# Shaping an antibody against DprA

Our target is DprA, a DNA processing protein, here from an unclassified Methylobacterium. The site we are looking at spans helices, strands and loops, and mixes hydrophobic side chains with charged ones.

The target sequence: MLARLKSAEPALRANGVASLYLFGSHARDEARDDSDIDVFVDPAPGVTFGFLPFMAAYEAIEAAVGARVDYGTRSGLHPVLRPTIERDAVRVF

The starting antibody Fv: VH: EVQLQQSGPELVKPGASVKISCKASGYTFTEYLMHWVKQSHGKSLEWVGYTLAYKGRIGYNQKFKSKATLTLDNSSRTAYMELRSLTSEDSAVYYCVRGPPPSLERTLDYWGQGTTLTVSS VL: DIKMTQSPSSMYASLGERVTITCKASQGINNHLSWFQQKPGKSPKTLIYRALLLMDGVPSRFSGSGSGQDYSLTISSLEYEDMGIYYCLQNYREPYTFGAGTKLELK

Predicted structure:
């Protein structure tokens, strides 16, 4: 999983992404075959990370994984869940 | 404030077509999905499909693909659903519903007021 | 298509009572489940998304629970304004599908 996600790094950086994190069951080594792939990104400092680069990054991640992903930004994580997600997350790049 | 204003009720004869409109305001129209939902007498809810301006994406429930045509007009911030070859089974209330982009929560968050369609002979 | 089996189809409950409505999916939907409330003559209103998370402005007496195929909506203490029809929706796989609804009526 991490190697597939890492392969998206050039496309993600081209769209203004500075870092990619994996969280949830895949990050905890508890994933089953039907488990969600949960990721979040951080935009590079000073970049306007609007809708178009957001969607381009999403498409690059899906292409690299070949499956559905749950995707968003760190700031888009639900405030109640964010501390736990950030603590358990694994940095891909 | 997010608002979805649908066109008024329609009374039509079998075999005709109708085009229902849904005008959006209070958000960036092109960045959200617009879903359509049919509510049949007896409270049954069915998802018809969605439109998204990003790359011209359209998704249909296969059940409705031969019945409905979904379009949008970015300049007027309006989504449209055309229903063709109408029968009494098409009589229902139709809702437009905003949803987040496919990469996010994928929930239906703001509903239009509904458009009542009555098909009678 | 993923079938959503909602129960009960209707129920009566008293003010202050704890109410639970369930939905069972025909396959796992990974918490991609929403709950809606529809009052007579009104559009549906979204209460809960991602199985567990309340929409802004929804009273805290509403809660969602469940995982996999089995999900529940709970009203901890029924109020008069909670009467109406409740629906679940799976948005995991297209076509998105609704439960048949639960009509909640006051005793």
């Amino acid at each position: 999983m991490l190697a597939r996600l890492k392969s998206a790094e050039p496309a993600l950086r081209a769209n203004g992404v500075a870092s990619l994190y994996l969280f949830g069951s895949h990050a905890r080594d508890e994933a089953r075959d039907d488990s969600d792939i949960d990721v979040f990104v951080d935009p590079a400092p000073g970049v306007t990370f609007g809708f178009l680069p957001f969607m381009a990054a999403y498409e690059a991640i899906e292409a690299a994984v070949g499956a559905r992903v749950d995707y968003g930004t760190r700031s888009g994580l639900h405030p109640v869940l964010r501390p736990t997600i950030e603590r358990d997350a694994v940095r891909v790049f | 404030e997010v608002q979805l204003q649908q066109s008024g009720p329609e009374l039509v004869k079998p075999g005709a077509s109708v085009k229902i409109s849904c005008k959006a305001s209070g958000y960036t129209f092109t960045e959200y999905l617009m879903h359509w939902v049919k509510q049949s007498h007896g409270k049954s809810l069915e998802w018809v499909g969605y439109t998204l301006a990003y790359k011209g994406r359209i998704g249909y429930n296969q059940k409705f693909k031969s019945k409905a045509t979904l379009t949008l007009d970015n300049s007027s911030r309006t989504a449209y659903m055309e229903l063709r070859s109408l029968t009494s089974e098409d009589s229902a209330v139709y809702y437009c519903v905003r949803g987040p982009p496919p990469s996010l929560e994928r929930t239906l968050d703001y509903w239009g007021q509904g458009t009542t369609l009555t098909v009678s002979s | 298509d993923i079938k959503m089996t909602q129960s009960p189809s209707s129920m009566y409950a008293s003010l202050g009572e704890r109410v639970t409505i369930t939905c069972k999916a025909s396959q796992g939907i990974n918490n991609h489940l929403s709950w809606f409330q529809q009052k007579p003559g009104k559009s549906p209103k979204t209460l809960i998304y991602r199985a567990l998370l309340l929409m802004d402005g929804v009273p805290s007496r509403f809660s969602g629970s469940g995982s996999g195929q089995d999900y529940s909506l709970t009203i901890s203490s029924l109020e008069y304004e909670d009467m109406g029809i409740y629906y679940c929706l799976q948005n995991y796989r297209e076509p998105y599908t609704f439960g048949a609804g639960t009509k909640l009526e006051l005793k």

Residues are numbered sequentially along each chain, not by an antibody scheme. Every structure and outcome here is a computed prediction, and none has been checked by experiment.

At the start, heavy-chain Tyr54 lies against a target helix, and heavy-chain Lys55 and Arg57 form salt bridges with that helix's Glu59. The light chain reaches target Asp36, Arg68, Asp70 and His78. Each variant is made from the running best and compared with it.

## Heavy-chain Leu33→Gln/Pro102→Asp/Leu104→Phe/Arg106→Val

We begin with heavy-chain Leu33→Gln/Pro102→Asp/Leu104→Phe/Arg106→Val, and predicted affinity rises. In CDR-H3, Leu104 only grazes target Tyr71 and Gly72, whereas phenylalanine settles against both, along with Phe23, Phe40, Gly76 and Leu77. Heavy-chain Asp102 meets target Phe54. Replacing Arg106 gives up a hydrogen bond to target Tyr58 but removes a positive charge near target Arg68. Position 33, in CDR-H1, makes no lasting contact either way.

Aromatic packing and reduced repulsion are both plausible reasons, but we cannot divide the credit. All four mutations are carried forward.

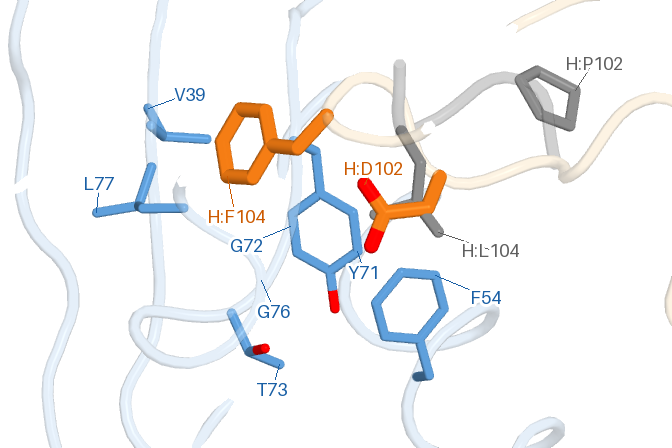
Heavy-chain Leu104→Phe/Pro102→Asp, with old side chains in gray, new ones in orange, and target residues including Phe54, Tyr71 and Leu77 in blue. Only one of the repeated predictions is pictured each time, with dashes for its possible hydrogen bonds; the text counts only contacts that most of the models share.

## Heavy-chain Leu52→Phe

Heavy-chain Leu52→Phe, in CDR-H2, is predicted to be advantageous. Leucine has no stable contact with the target, while phenylalanine reaches Phe51 and Met55 on the target helix. The larger ring probably covers hydrophobic surface that leucine leaves open. This variant becomes the running best.

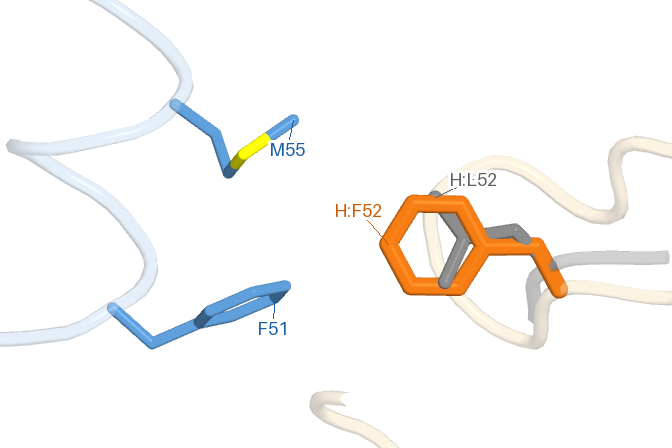
Heavy-chain Leu52→Phe beside target Phe51 and Met55.

## Heavy-chain Pro100→Asn/light-chain Ala51→Ser

Heavy-chain Pro100→Asn/light-chain Ala51→Ser scores above the running best. Position 100, in CDR-H3, engages the target neither before nor after, and the new serine in CDR-L2 merely brushes target His78. The contacts do not really explain this gain. We keep both mutations.

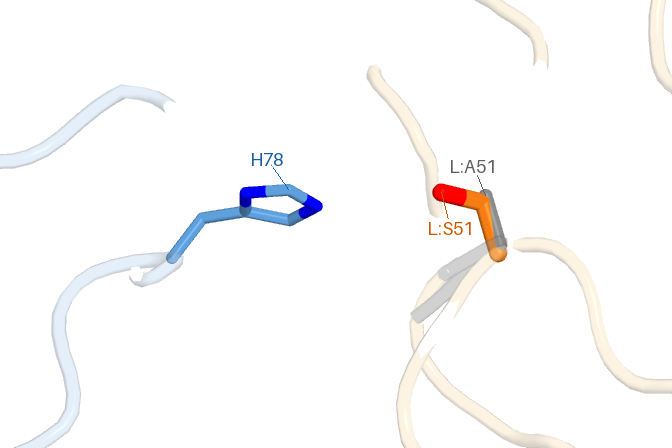
Light-chain Ala51→Ser near target His78.

## Heavy-chain Ile58→Thr

With heavy-chain Ile58→Thr, predicted binding is essentially unchanged. Neither side chain makes a steady target contact from this CDR-H2 position, which fits the neutral result. The running best keeps isoleucine.

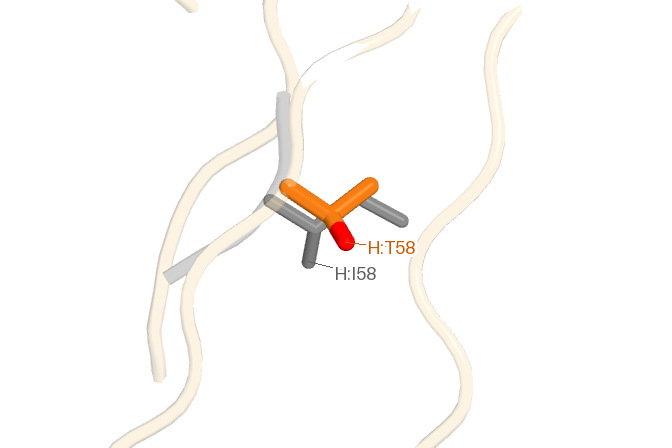
Heavy-chain Ile58→Thr, with no target residue close enough to draw.

## Heavy-chain Phe104→Leu/light-chain Tyr92→Arg

Now take heavy-chain Phe104→Leu/light-chain Tyr92→Arg: predicted affinity falls sharply. Leucine stays against target Asp70 and Tyr71 and keeps the backbone hydrogen bond to Tyr71, but loses Phe23, Gly72, Gly76 and Leu77. In CDR-L3, arginine replaces tyrosine's hydrogen bond to target Asp36 with a salt bridge. Lost packing may outweigh that new charge pair, although either mutation could be costly.

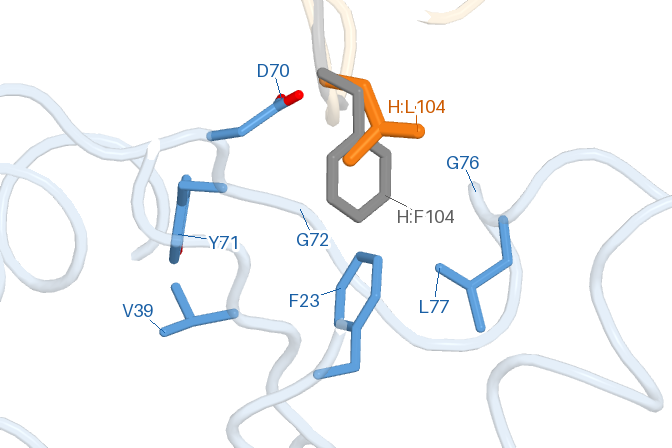
Heavy-chain Phe104→Leu among target residues including Phe23, Tyr71 and Leu77.

## Heavy-chain Phe104→Leu

On its own, heavy-chain Phe104→Leu ranks far lower than the running best. The variant cannot be placed reliably on the target, so we have no new contacts to read. Still, this mutation alone is enough for a large loss, which suggests that a branched hydrophobic side chain cannot stand in for the broad, flat ring.

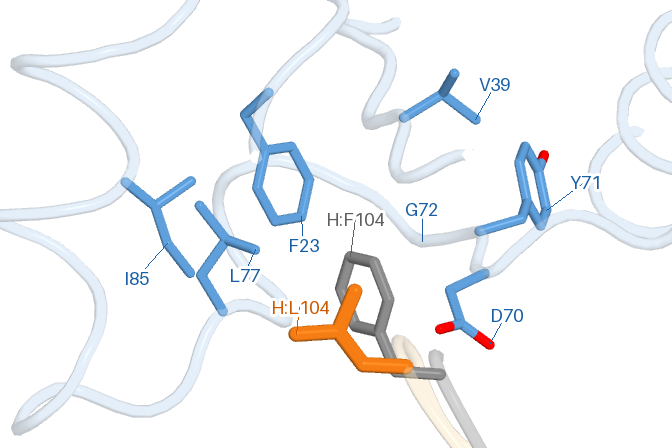
Heavy-chain Phe104→Leu with target residues including Phe23, Val39 and Tyr71.

## Heavy-chain Arg57→Lys/Ser103→Glu/light-chain Arg50→Leu/Arg93→Lys

Predicted binding is weaker for heavy-chain Arg57→Lys/Ser103→Glu combined with light-chain Arg50→Leu/Arg93→Lys. On the heavy chain, Lys57 preserves the salt bridge to target Glu59, and Glu103 still hydrogen-bonds to Thr73. On the light chain, position 50 loses its hydrogen bonds to target Gly76 and His78, and position 93 its salt bridge to Asp36. Those light-chain losses are a reasonable explanation, but the variant does not isolate them.

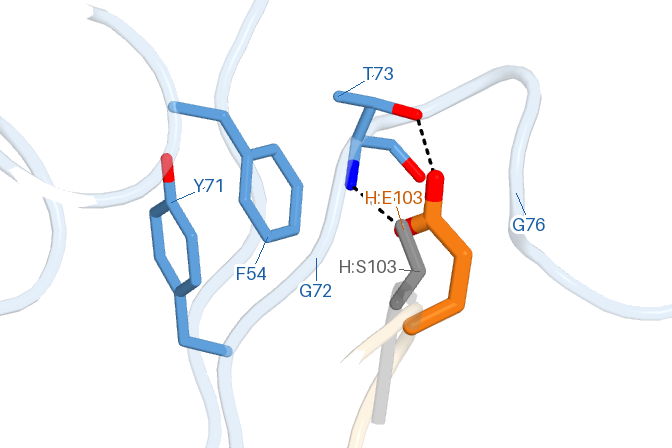
Heavy-chain Ser103→Glu near target Gly72, Thr73 and Gly76.

## Heavy-chain Ser103→Tyr

Heavy-chain Ser103→Tyr, in CDR-H3, is predicted to be severely damaging. Serine tucks against target Gly72 and Gly76 and hydrogen-bonds to the backbone of Thr73. Tyrosine retains only a glancing contact with Gly76. Glycines allow a close approach to the target backbone, and a bulky ring probably does not fit at such short range.

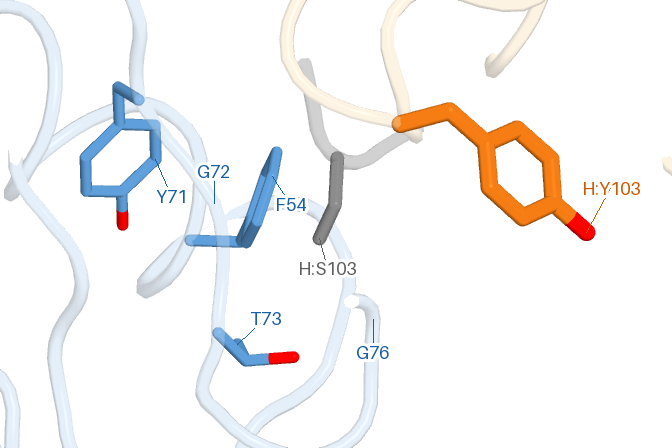
Heavy-chain Ser103→Tyr with target Gly72, Thr73 and Gly76.

## Heavy-chain Phe104→Met/light-chain Leu52→Phe

The pair heavy-chain Phe104→Met/light-chain Leu52→Phe scores far below the running best. Before the change, Phe104 lies against the patch around target Tyr71, and Leu52, in CDR-L2, rests on target His78 and Val80. Afterward, no trustworthy binding arrangement emerges. Flexible methionine may be a poor substitute for a rigid ring, though the light-chain mutation could contribute too.

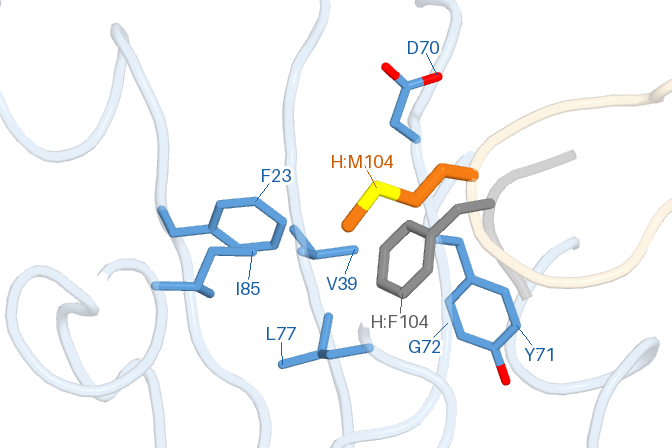
Heavy-chain Phe104→Met beside target Phe23, Tyr71 and Leu77.

## Heavy-chain Tyr54→Met/Phe104→Trp

With heavy-chain Tyr54→Met/Phe104→Trp, predicted affinity falls a long way. In the running best, Tyr54 of CDR-H2 covers target Phe51, Leu52, Met55 and Glu59 and hydrogen-bonds to that glutamate. The variant's placement is too uncertain to interpret. Methionine lacks the ring and hydroxyl, and tryptophan may be too large for position 104, but we cannot separate the effects.

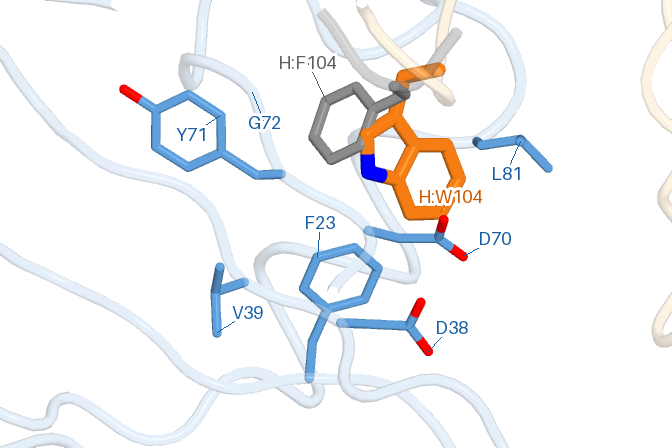
Heavy-chain Phe104→Trp with target residues including Phe23, Tyr71 and Leu81.

## Heavy-chain Asp102→Val/Ser103→Thr/light-chain Arg50→Met/Leu52→Gln

Heavy-chain Asp102→Val/Ser103→Thr together with light-chain Arg50→Met/Leu52→Gln ranks lower. In CDR-H3, Val102 gains packing against target Phe54 and Tyr58, while Thr103 bonds to Asp70 in place of Thr73. In CDR-L2, Met50 loses the hydrogen bonds to target Gly76 and His78, and Gln52 trades His78 and Val80 for a faint touch on Leu81. The new contacts apparently do not make up for the lost ones.

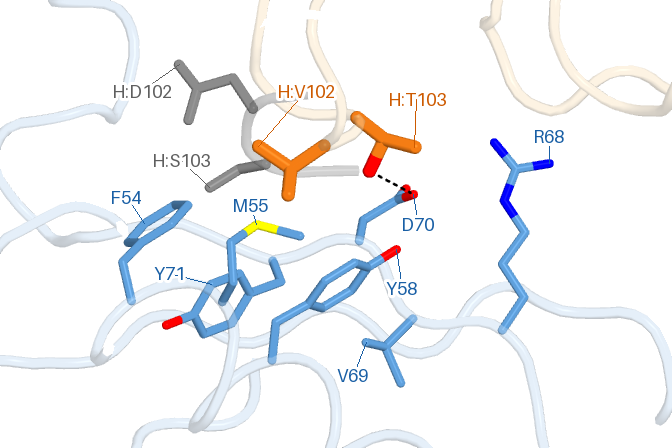
Heavy-chain Asp102→Val/Ser103→Thr near target Phe54, Tyr58 and Asp70.

## Heavy-chain Glu31→Val/Tyr54→Phe/Ser103→Asp/light-chain Tyr92→Leu

For heavy-chain Glu31→Val/Tyr54→Phe/Ser103→Asp with light-chain Tyr92→Leu, predicted binding is much weaker. The heavy-chain packing survives: Val31 still meets target Phe51, Phe54 covers the same helix residues, and Asp103 stays against the target glycines and bonds to Thr73. What disappears are the tyrosines' hydrogen bonds to target Glu59 and Asp36, along with position 92's packing against Asp36. Those hydroxyls may matter, and so may the cost of putting a charge at the snug position 103.

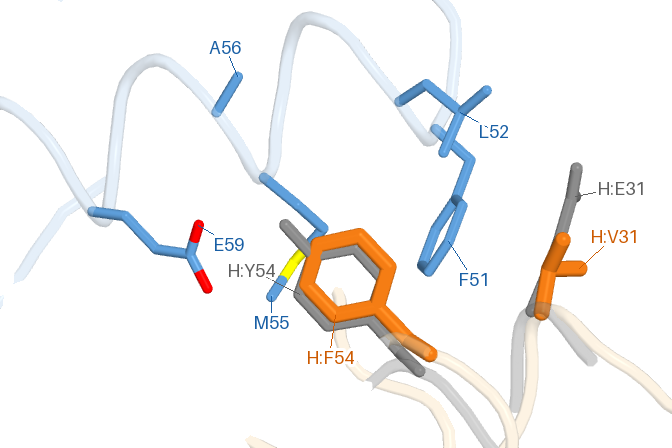
Heavy-chain Glu31→Val/Tyr54→Phe beside target Phe51, Met55 and Glu59.

## Heavy-chain Tyr54→Leu

The single mutation heavy-chain Tyr54→Leu scores far below the running best. Leucine holds on to target Phe51 and Leu52 but no longer reaches Met55 or Glu59, and heavy-chain Arg57 loses its salt bridge to Glu59 as well. Tyrosine seems to suit this helix because it serves both the hydrophobic face and the acidic edge.

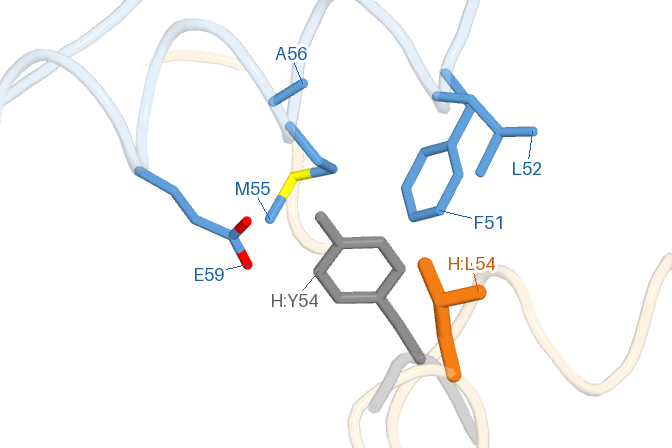
Heavy-chain Tyr54→Leu with target Phe51, Leu52, Met55 and Glu59.

## Heavy-chain Phe104→His/light-chain Arg50→Val

Heavy-chain Phe104→His/light-chain Arg50→Val is predicted to be highly damaging. Histidine keeps target Phe23, Asp70, Tyr71 and Leu77, but loses the glycines and the backbone bond to Tyr71. Valine makes no lasting contact, and light-chain Tyr92 loses its hydrogen bond to target Asp36. A smaller, more polar ring may suit this patch poorly, although losing Arg50 could also account for the drop.

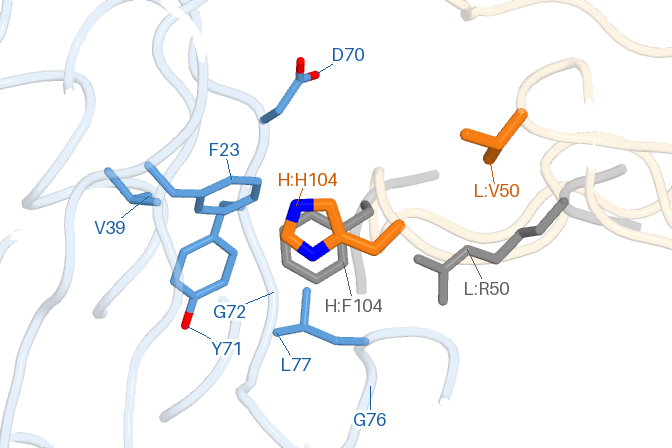
Heavy-chain Phe104→His/light-chain Arg50→Val near target Phe23, Tyr71, Gly76 and Leu77.

## Heavy-chain Asp102→Ser

Heavy-chain Asp102→Ser is predicted to be tolerated, ranking about level with the running best. Both side chains only skim target Phe54, so the negative charge here appears dispensable. The mutation is not carried forward.

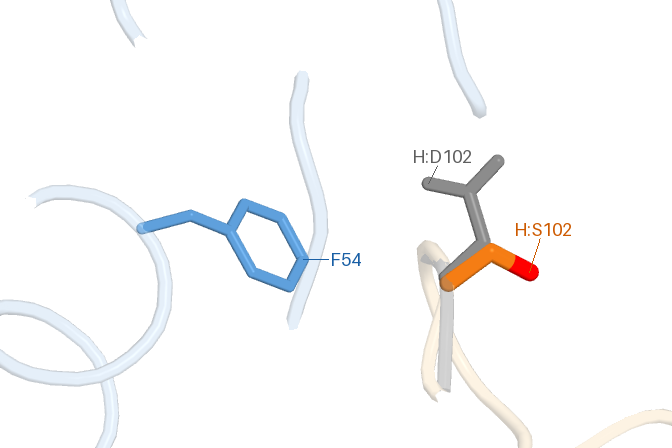
Heavy-chain Asp102→Ser beside target Phe54.

## Heavy-chain Tyr54→Asn/Asp102→Val/light-chain His32→Tyr/Leu53→Phe

When heavy-chain Tyr54→Asn/Asp102→Val joins light-chain His32→Tyr/Leu53→Phe, the variant ranks far lower. Beforehand, light-chain Leu53 rests on target Pro79, while light-chain His32 and heavy-chain Asp102 make only marginal contacts. The new complex is too uncertain to describe. Losing Tyr54's hold on the helix is a likely cause, given the leucine result, but the other mutations may share the blame.

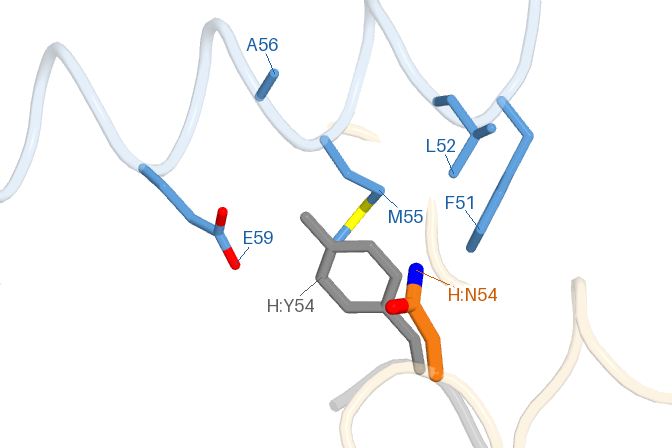
Heavy-chain Tyr54→Asn, laid onto the earlier design's pose, with target Phe51, Met55 and Glu59.

## The overall best design

The best design carries heavy-chain Leu33→Gln/Leu52→Phe/Pro100→Asn/Pro102→Asp/Leu104→Phe/Arg106→Val and light-chain Ala51→Ser. It ranks far higher than the start, and its interface is predicted with confidence.

Its sequence: VH: EVQLQQSGPELVKPGASVKISCKASGYTFTEYQMHWVKQSHGKSLEWVGYTFAYKGRIGYNQKFKSKATLTLDNSSRTAYMELRSLTSEDSAVYYCVRGNPDSFEVTLDYWGQGTTLTVSS VL: DIKMTQSPSSMYASLGERVTITCKASQGINNHLSWFQQKPGKSPKTLIYRSLLLMDGVPSRFSGSGSGQDYSLTISSLEYEDMGIYYCLQNYREPYTFGAGTKLELK

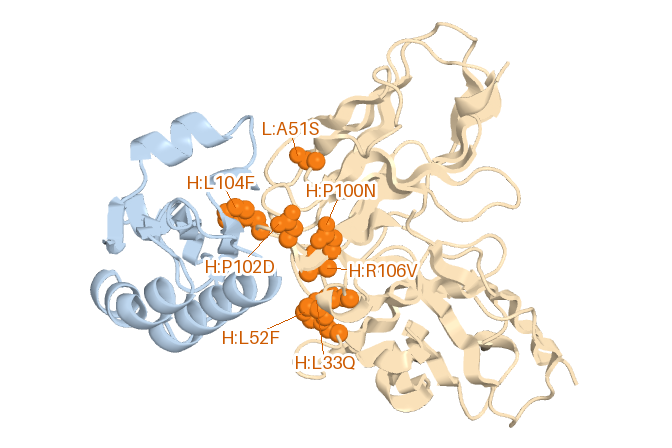
The whole final complex, with the target in pale blue, the binder in pale orange, and side chains that differ from the start as orange spheres.

## What this target wants from a binder

The predictions favor aromatic side chains on two patches. Heavy-chain Phe104 covers the surface around target Phe23, Tyr71 and Leu77. Leucine there is very costly, and methionine, tryptophan and histidine also appear in much poorer variants, though only alongside other mutations. On the target helix, the predictions favor heavy-chain Phe52 against Phe51, and heavy-chain Tyr54 reaching from Phe51 to Glu59.

Around these anchors, the favored design keeps a small serine at heavy-chain 103, close to the target backbone, and positive charges at heavy-chain 55 and 57, facing target Glu59. Light-chain Arg50, Leu52 and Leu53 follow the target from Gly76 to Val80, while light-chain Tyr92 and Arg93 hold target Asp36. The evidence for these light-chain residues comes only from combined mutations.

Heavy-chain 58 and 102 each tolerate the small polar replacement tried alone. What the predictions tell us to avoid is swapping the anchoring rings for aliphatic side chains, crowding heavy-chain 103 and, more tentatively, stripping away the light chain's polar contacts.